# A nanobody against the helical face of a Streptomyces acyl carrier protein

A leucine near the end of a helix sat at the centre of this site, with a lysine, a serine and another leucine close by and a neighbouring helix alongside. The target was an acyl carrier protein from an unclassified Streptomyces, and the binder was a 112-residue nanobody. All structures and binding outcomes described here were computed, and none was measured.

Target sequence: MNSENALEAITQVIRQLSEEQDQPIDHDTRLNEDLGLDSLSQIEVITSVEKLLSLTVPDDQVAKIRTVGDIVTVVLALSR

Starting nanobody: EVQLVESGGGLVQAGGSLRLSCVASGIISDGNYMAWYRQPPGNERDWVATIWGDITVYADSVKGRFTVSRDNAKNTLYLQMNSLEPEDTATYYCWDIDNDIWGQGTLVTVSS

Modelled complex:
């Protein structure tokens, strides 16, 4: 899995969980401030990514996630 | 209670194709995460692919050769396997991730 494929998968999850999310998404996109996702919705995104990619993100890493790029970084590290 | 049954495995020559089926006794919908795993002889179970709604993701080793699809009317998940290699020899399992239900597997043997 590379960064571009990870970003694409994460973006599709966000759009599937939030039907109204048509805005551009990149690594710098903030989950709360830019996408309006509350804490529960952010956990749903991370959980969906875990299921889709067969990964488990440690709780302490979940707590540090603020941007879409943060999710990409965690996914790439766990894919190794 | 959902049960999963894989079928379509068999012996095929390298370069060949097979289509596996996973039939569910209950309802499979676009909201369910479904996956294919495989267990090569003497090895651990390896992730192959996952499907959720219109999203499909593949392990690097099978990307471009394998395609997952779903027929909700038939409660069936498919794995189309093309350009098969001896390294693809394994028992293939489907997994309903949300319900944590595994099928019993179907054996695929790829001979050179």
């Amino acid at each position: 899995m590379n960064s571009e494929n990870a970003l694409e998968a994460i973006t599709q999850v966000i759009r599937q969980l939030s039907e109204e999310q048509d805005q551009p998404i990149d690594h710098d996109t903030r989950l709360n401030e830019d996408l309006g996702l509350d804490s529960l919705s952010q956990i749903e995104v991370i959980t969906s990514v875990e299921k889709l990619l067969s990964l488990t993100v440690p709780d302490d890493q979940v707590a540090k996630i603020r941007t879409v790029g943060d999710i990409v970084t965690v996914v790439l590290a766990l894919s190794r | 209670e959902v049960q999963l049954v894989e079928s379509g495995g068999g012996l095929v020559q390298a370069g060949g194709s097979l289509r596996l089926s996973c039939v569910a006794s209950g309802i499979i919908s676009d909201g369910n995460y479904m996956a294919w795993y495989r267990q090569p002889p003497g090895n651990e179970r390896d992730w192959v692919a996952t499907i959720w709604g219109d999203i499909t993701v593949y392990a690097d080793s099978v990307k471009g050769r394998f395609t997952v699809s779903r027929d909700n009317a038939k409660n069936t998940l498919y794995l189309q396997m093309n350009s098969l290699e001896p390294e693809d020899t394994a028992t293939y399992y489907c997994w309903d991730i949300d319900n944590d239900i595994w099928g019993q597997g179907t054996l695929v043997t790829v001979s050179s």

Residues are numbered sequentially along each chain, without an antibody numbering scheme. In the starting model, the nanobody's CDR2 lay across target Leu52 and the helix carrying Gln12, Val13, Gln16 and Leu17. CDR1 met target Ser48 and Lys51, CDR3 also reached Lys51, and framework residues touched target Ser54 and Met1. A script chose the mutations, always in the nanobody, and each candidate was compared with its parent, the best design up to that point.

## 1. Gly53→Phe and Ile97→Trp

With Gly53→Phe in CDR2 and Ile97→Trp in CDR3, predicted affinity rose sharply. The glycine had only grazed target Gln16, whereas the phenylalanine rested against it. Trp97 took over the isoleucine's contact with target Lys51, although the salt bridge from the binder's Asp98 to that lysine disappeared.

Glutamine and lysine both have methylene groups that a ring can cover, so added burial was a plausible source of the gain. Neither mutation could be credited separately, and both were carried forward.

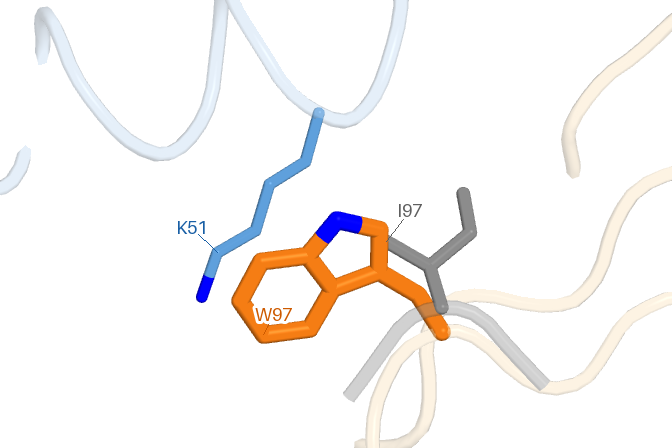
Ile97→Trp beside target Lys51, with the old side chain in gray, the new one in orange and target residues in blue. Throughout, dashed lines are the polar contacts of just the one model drawn; only those that persist from model to model count as bonds in the text.

## 2. Tyr33→Glu

Tyr33→Glu, in CDR1, ranked far lower than the parent. The tyrosine had hydrogen-bonded to target Ser48 and lain against Ser48, Lys51 and Leu52. With glutamate, the nanobody could not be placed reliably. A negative charge might seem a good match for Lys51, but it probably could not replace a ring covering nonpolar surface.

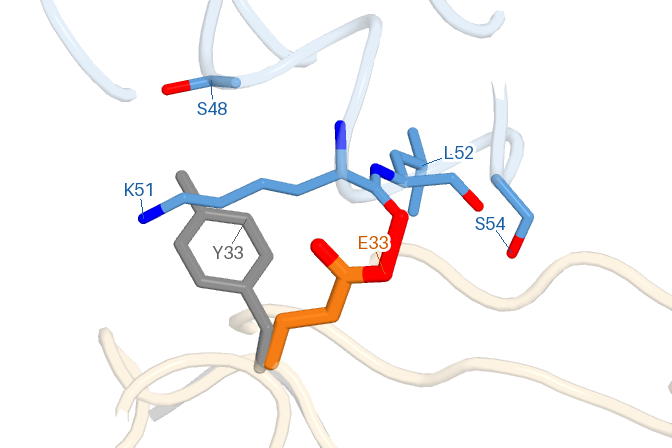
Tyr33→Glu with target Ser48, Lys51, Leu52 and Ser54.

## 3. Thr50→Tyr

Computed binding dropped steeply with Thr50→Tyr in CDR2. Threonine had both touched target Leu52 and hydrogen-bonded to its backbone, and the mutant gave no dependable model of the complex. Tyrosine also has a hydroxyl, but at the end of a long, rigid side chain that presumably did not fit so near the target's main chain.

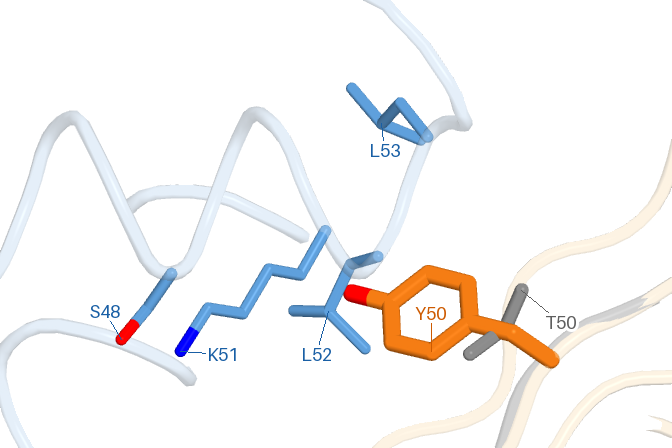
Thr50→Tyr, overlaid on the parent's pose, with target Ser48, Lys51, Leu52 and Leu53.

## 4. Asp100→Gln

Asp100→Gln, in CDR3, ranked higher and became the new parent. Neither side chain made a lasting contact with the target, but the binder's Trp97 gained a hydrogen bond to the backbone of target Lys51. Removing a negative charge may have shifted the loop or suited a target that is acidic overall. The contacts did not settle the cause.

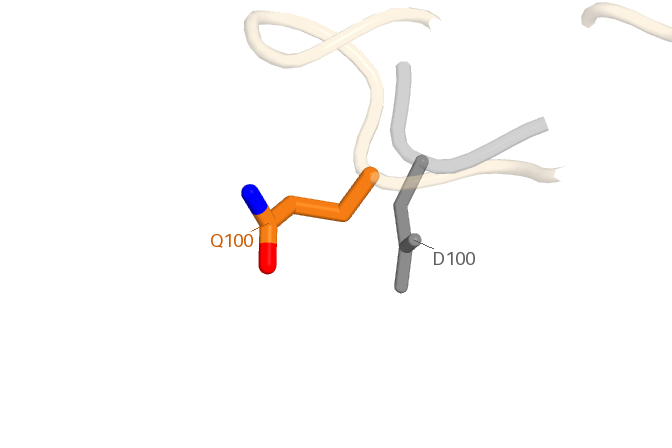
Asp100→Gln, with no target residue near enough to be drawn.

## 5. Val57→Phe

Predicted affinity fell when CDR2 carried Val57→Phe. The ring kept valine's contacts with target Leu52 and Leu53 and reached Ala9 as well. Meanwhile, the binder's Trp52 lost touch with target Ser48, and its Ile55 with target Leu52. The extra bulk may have nudged CDR2 out of its seat, costing more than the new contact returned.

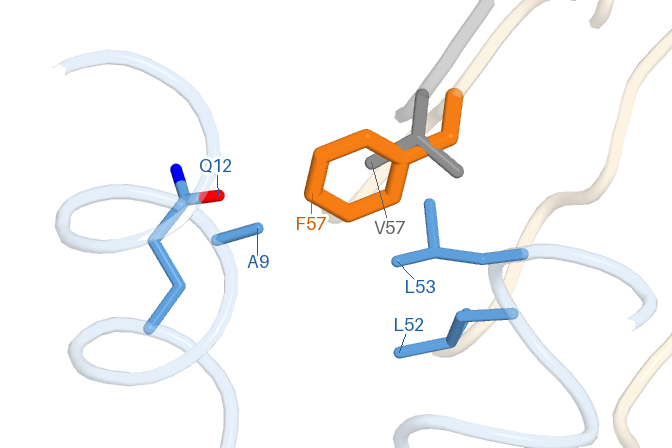
Val57→Phe with target Ala9, Gln12, Leu52 and Leu53.

## 6. Trp97→Leu

Trp97→Leu left computed binding essentially unchanged, and the parent was kept. Leucine still lay against target Lys51 but could not make the indole's hydrogen bond to its backbone. That bond therefore seemed to be worth little, and an aliphatic side chain served about as well as an aromatic one.

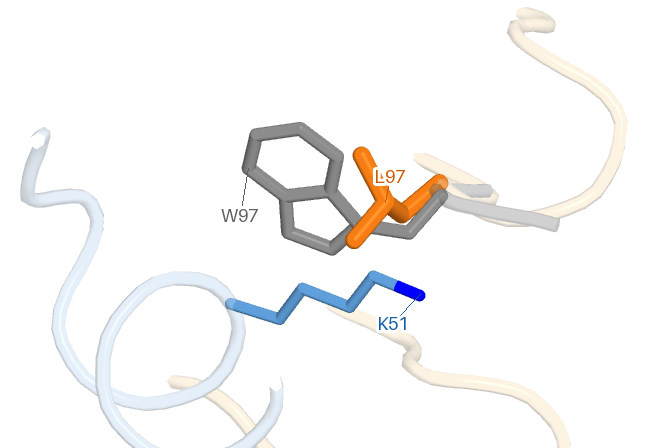
Trp97→Leu beside target Lys51.

## 7. Phe53→Leu and Ile55→Phe

The CDR2 pair Phe53→Leu and Ile55→Phe ranked much lower. In the parent, Phe53 covered target Gln16, while Ile55 sat against target Gln12 and Leu52. The candidate's binding position was too uncertain to read contacts from. Both positions stayed hydrophobic, which suggested a problem of shape, though this candidate alone could not say where.

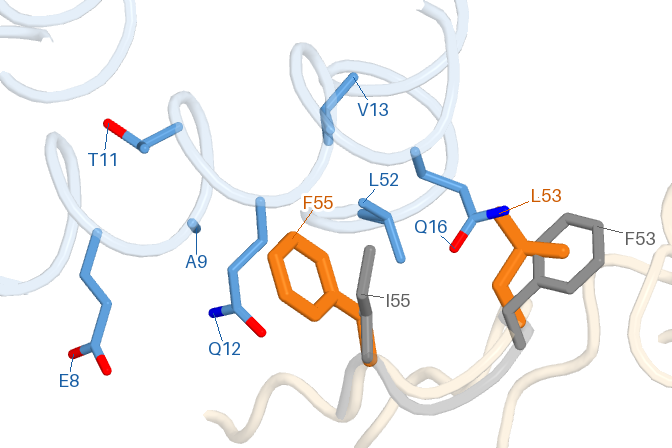
Ile55→Phe and Phe53→Leu, overlaid on the parent's pose, with target residues including Gln12, Val13, Gln16 and Leu52.

## 8. Thr50→Phe and Trp97→Phe

Combining Thr50→Phe with Trp97→Phe sent predicted affinity far down. No trustworthy complex emerged, and neither new side chain could offer the hydrogen bonds that the old ones had made to the backbone of target Leu52 and Lys51. Position 50 was the likelier culprit, given the result with tyrosine there, but the two mutations were not separated.

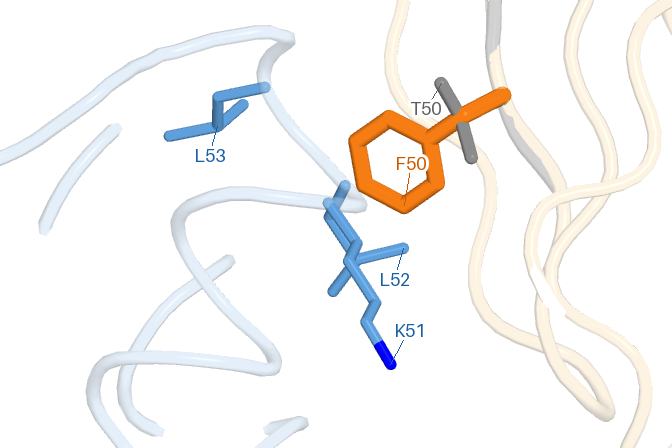
Thr50→Phe, overlaid on the parent's pose, with target Lys51, Leu52 and Leu53.

## 9. Tyr33→Trp

Tyr33→Trp brought a large fall in computed binding. The indole still touched target Ser48, Lys51 and Leu52, but the hydrogen bond to Ser48 was gone, and the binder's Trp52 drew away from Ser48 and Leu52. Aromatic character was evidently not enough. The double ring may have been too large for a space shared with Trp52.

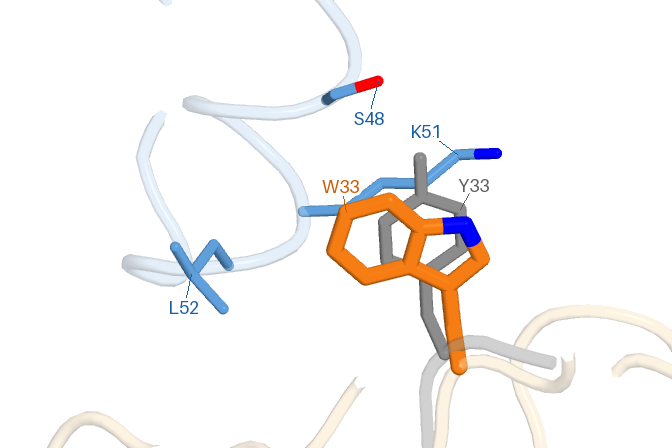
Tyr33→Trp with target Ser48, Lys51 and Leu52.

## 10. Trp52→Phe and Trp97→Gln

The candidate with Trp52→Phe in CDR2 and Trp97→Gln in CDR3 ranked well below its parent, by a wide margin. The binder's Trp52 had spanned both helices, touching target Val13, Gln16 and Leu17 on one side and Ser48 and Leu52 on the other. Trp97 had covered target Lys51. Without them, the model found no convincing placement. A smaller ring might not bridge the helices, but the polar residue at 97 could also have contributed.

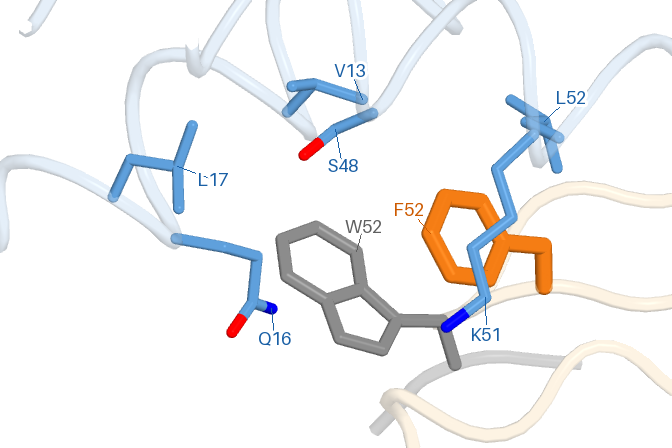
Trp52→Phe with target Val13, Gln16, Leu17, Ser48, Lys51 and Leu52.

## 11. Thr50→Glu

Predicted affinity fell heavily with Thr50→Glu, and the docking again became unreliable. A charged carboxylate was a poor substitute for a small hydroxyl beside the side chain and backbone of target Leu52. Tyrosine, phenylalanine and glutamate are all larger than threonine, so limited room was an explanation that fitted each of them.

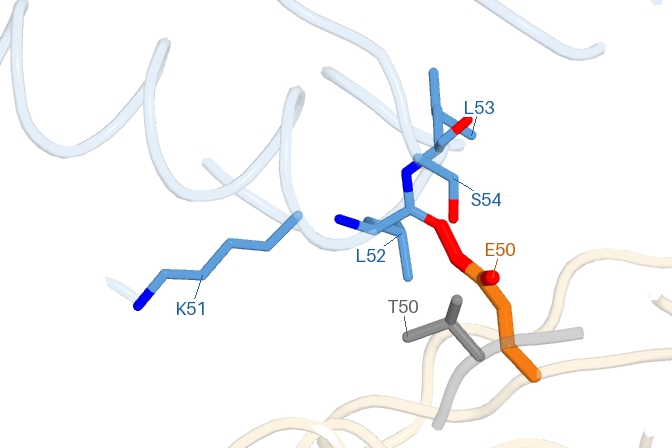
Thr50→Glu with target Lys51, Leu52, Leu53 and Ser54.

## 12. Val57→Ile and Trp97→Phe

Val57→Ile together with Trp97→Phe ranked far lower. Ile57 kept the contacts with target Leu52 and Leu53 and added Ala9. Phe97 stayed against target Lys51 without the backbone hydrogen bond. Leucine at 97 had given up that bond at no apparent cost, so these modest changes did not explain so large a drop.

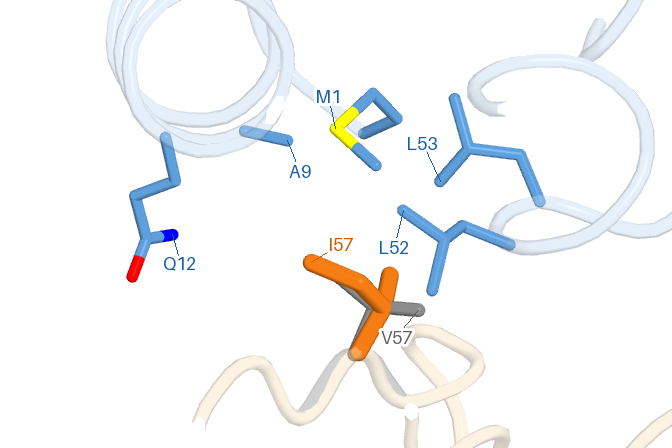
Val57→Ile with target Met1, Ala9, Gln12, Leu52 and Leu53.

## 13. Phe53→Asn and Trp97→Ile

Computed binding went down with Phe53→Asn and Trp97→Ile. Asn53 still touched target Gln16, and Ile97 touched target Lys51 without bonding to its backbone. The binder's Asp98 recovered its salt bridge to Lys51 and its Ile55 reached target Val13, but these gains did not compensate. Since leucine had been tolerated at 97, losing the ring at 53 was the more likely cause, although it was not tested alone.

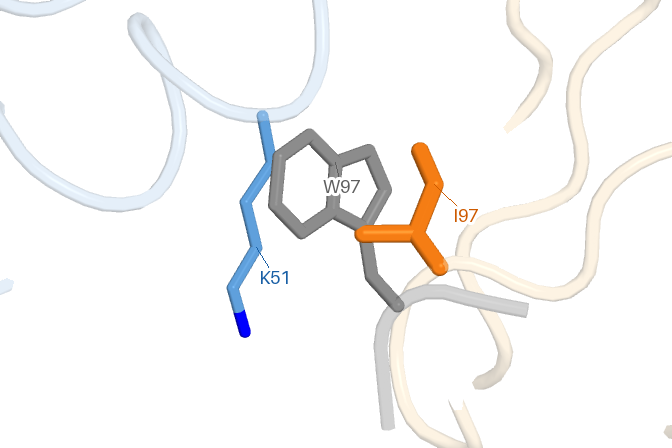
Trp97→Ile beside target Lys51.

## 14. Trp52→Phe and Val57→Met

Pairing Trp52→Phe with Val57→Met lowered predicted affinity greatly. One mutation shrank the ring between the target's helices, and the other lengthened the side chain over target Leu52 and Leu53. The resulting complex was too doubtful to interpret. Both candidates with Phe52 had now fared badly, which argued for tryptophan, though each carried another mutation.

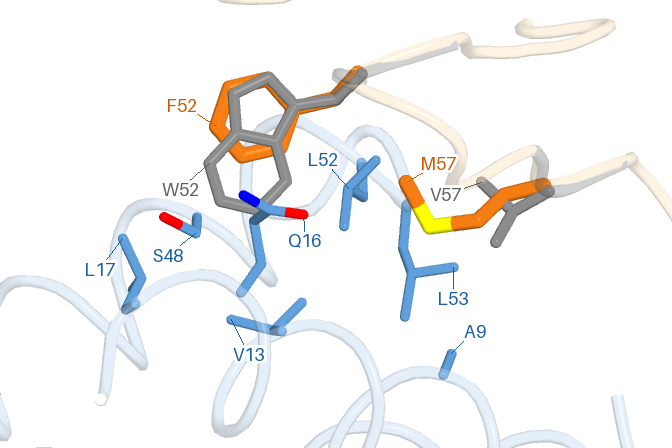
Trp52→Phe and Val57→Met, overlaid on the parent's pose, with target residues including Val13, Gln16, Leu17, Leu52 and Leu53.

## 15. Tyr33→Arg

Tyr33→Arg ranked much lower than the parent. Arginine preserved a hydrogen bond to target Ser48 and still touched Lys51, but it lost the contact with Leu52 and brought its positive charge close to the lysine's. Repulsion and poorer cover of the leucine probably both counted. With either charge disfavoured here, the position appeared to need a neutral side chain.

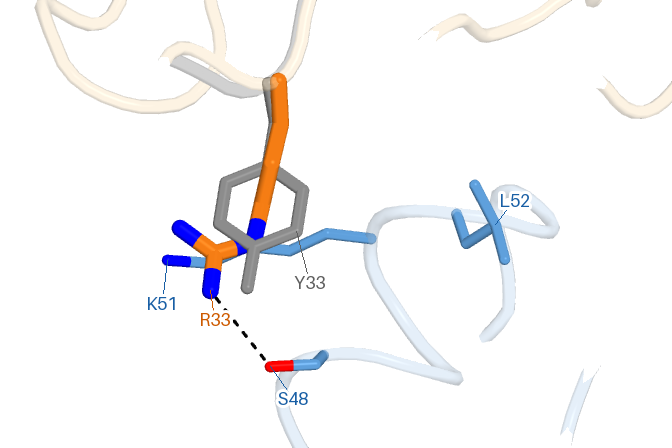
Tyr33→Arg with target Ser48, Lys51 and Leu52.

## 16. Ile55→Val and Val57→Phe

With Ile55→Val and Val57→Phe, computed binding went down a long way. The shorter Val55 kept target Gln12 but no longer reached Leu52, while Phe57 again touched target Ala9, Leu52 and Leu53. Phe57 alone had cost less, so trimming position 55 seemed to compound the problem rather than make room for the ring.

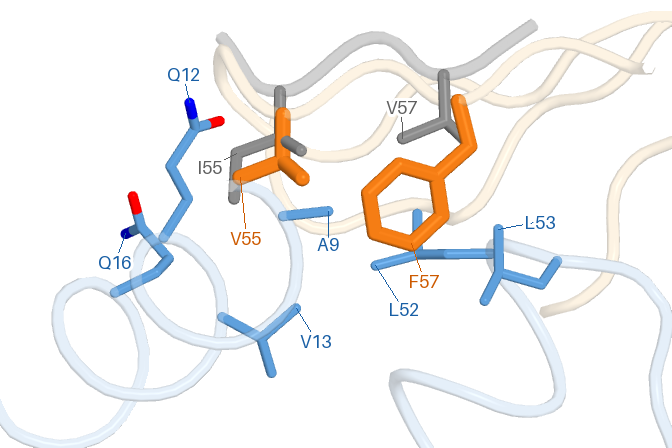
Val57→Phe and Ile55→Val with target Ala9, Gln12, Val13, Gln16, Leu52 and Leu53.

## 17. Ile55→Phe

On its own, Ile55→Phe caused a steep fall in predicted affinity. Isoleucine had fitted between target Gln12 and Leu52, and the ring left the nanobody without a well-defined position, presumably through crowding. This mutation was thus enough to account for the result of candidate 7, leaving the effect of leucine at 53 unknown.

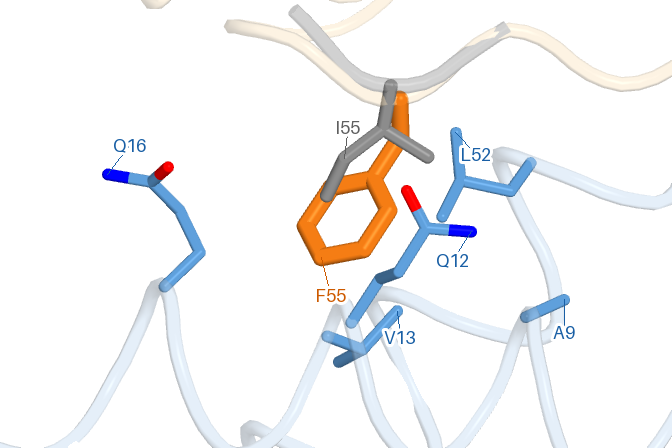
Ile55→Phe, overlaid on the parent's pose, with target Ala9, Gln12, Val13, Gln16 and Leu52.

## 18. Tyr33→Phe

Tyr33→Phe ranked higher and was kept. The ring held its contacts with target Ser48, Lys51 and Leu52, while the hydrogen bond to Ser48 went with the hydroxyl. The binder's Trp52 also lost contact with Ser48, so neither loss was likely to explain the poor result with Trp33. Taken together, the variants pointed to a neutral, single ring as the best fit. The hydroxyl may have cost more to strip of water than its bond repaid.

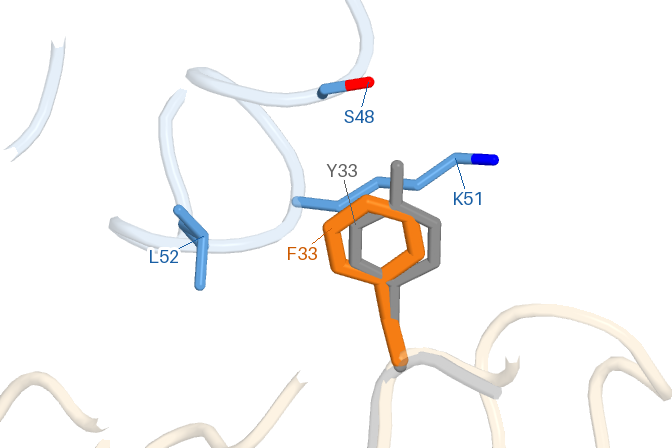
Tyr33→Phe with target Ser48, Lys51 and Leu52.

## What this target wants from a binder

The best design was candidate 18, which carried Tyr33→Phe, Gly53→Phe, Ile97→Trp and Asp100→Gln. It ranked far higher than the starting nanobody, and its interface was predicted with confidence.

Final nanobody: EVQLVESGGGLVQAGGSLRLSCVASGIISDGNFMAWYRQPPGNERDWVATIWFDITVYADSVKGRFTVSRDNAKNTLYLQMNSLEPEDTATYYCWDWDNQIWGQGTLVTVSS

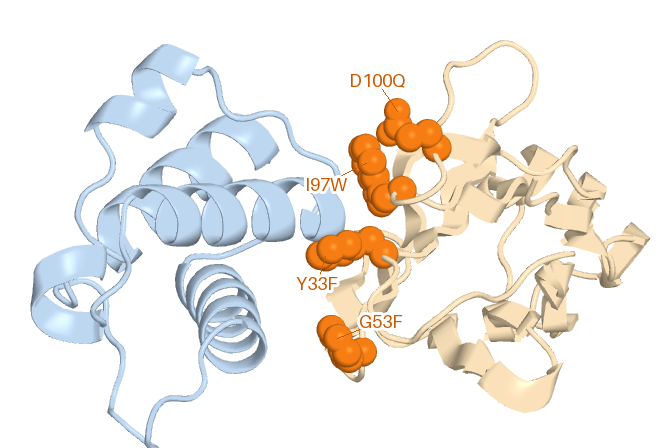
The final complex, with the target in pale blue, the binder in pale orange and the side chains that differ from the start as orange spheres.

The predictions favoured a close, largely nonpolar fit around target Leu52. On the binder, that meant phenylalanine at 33, a small threonine at 50 bonded to the leucine's backbone, isoleucine at 55 and valine at 57. Tryptophan at 52 covered target Val13, Gln16 and Leu17, and a ring at 53 appeared useful over Gln16, though neither was tested in isolation.

Beside target Lys51, binder position 97 accepted tryptophan or leucine, and neutral glutamine was preferred to aspartate at 100. The framework residues Tyr37 and Trp47 met target Ser54, and Asp60 bonded to the backbone of target Met1, but these were never varied.

The models argued against a charge or a double ring at 33, and against extra bulk at 50, 55 or 57. The hydrogen bond to target Ser48 and the salt bridge to target Lys51 both appeared dispensable. Predicted affinity here seemed to depend most on hydrophobic side chains of the right size.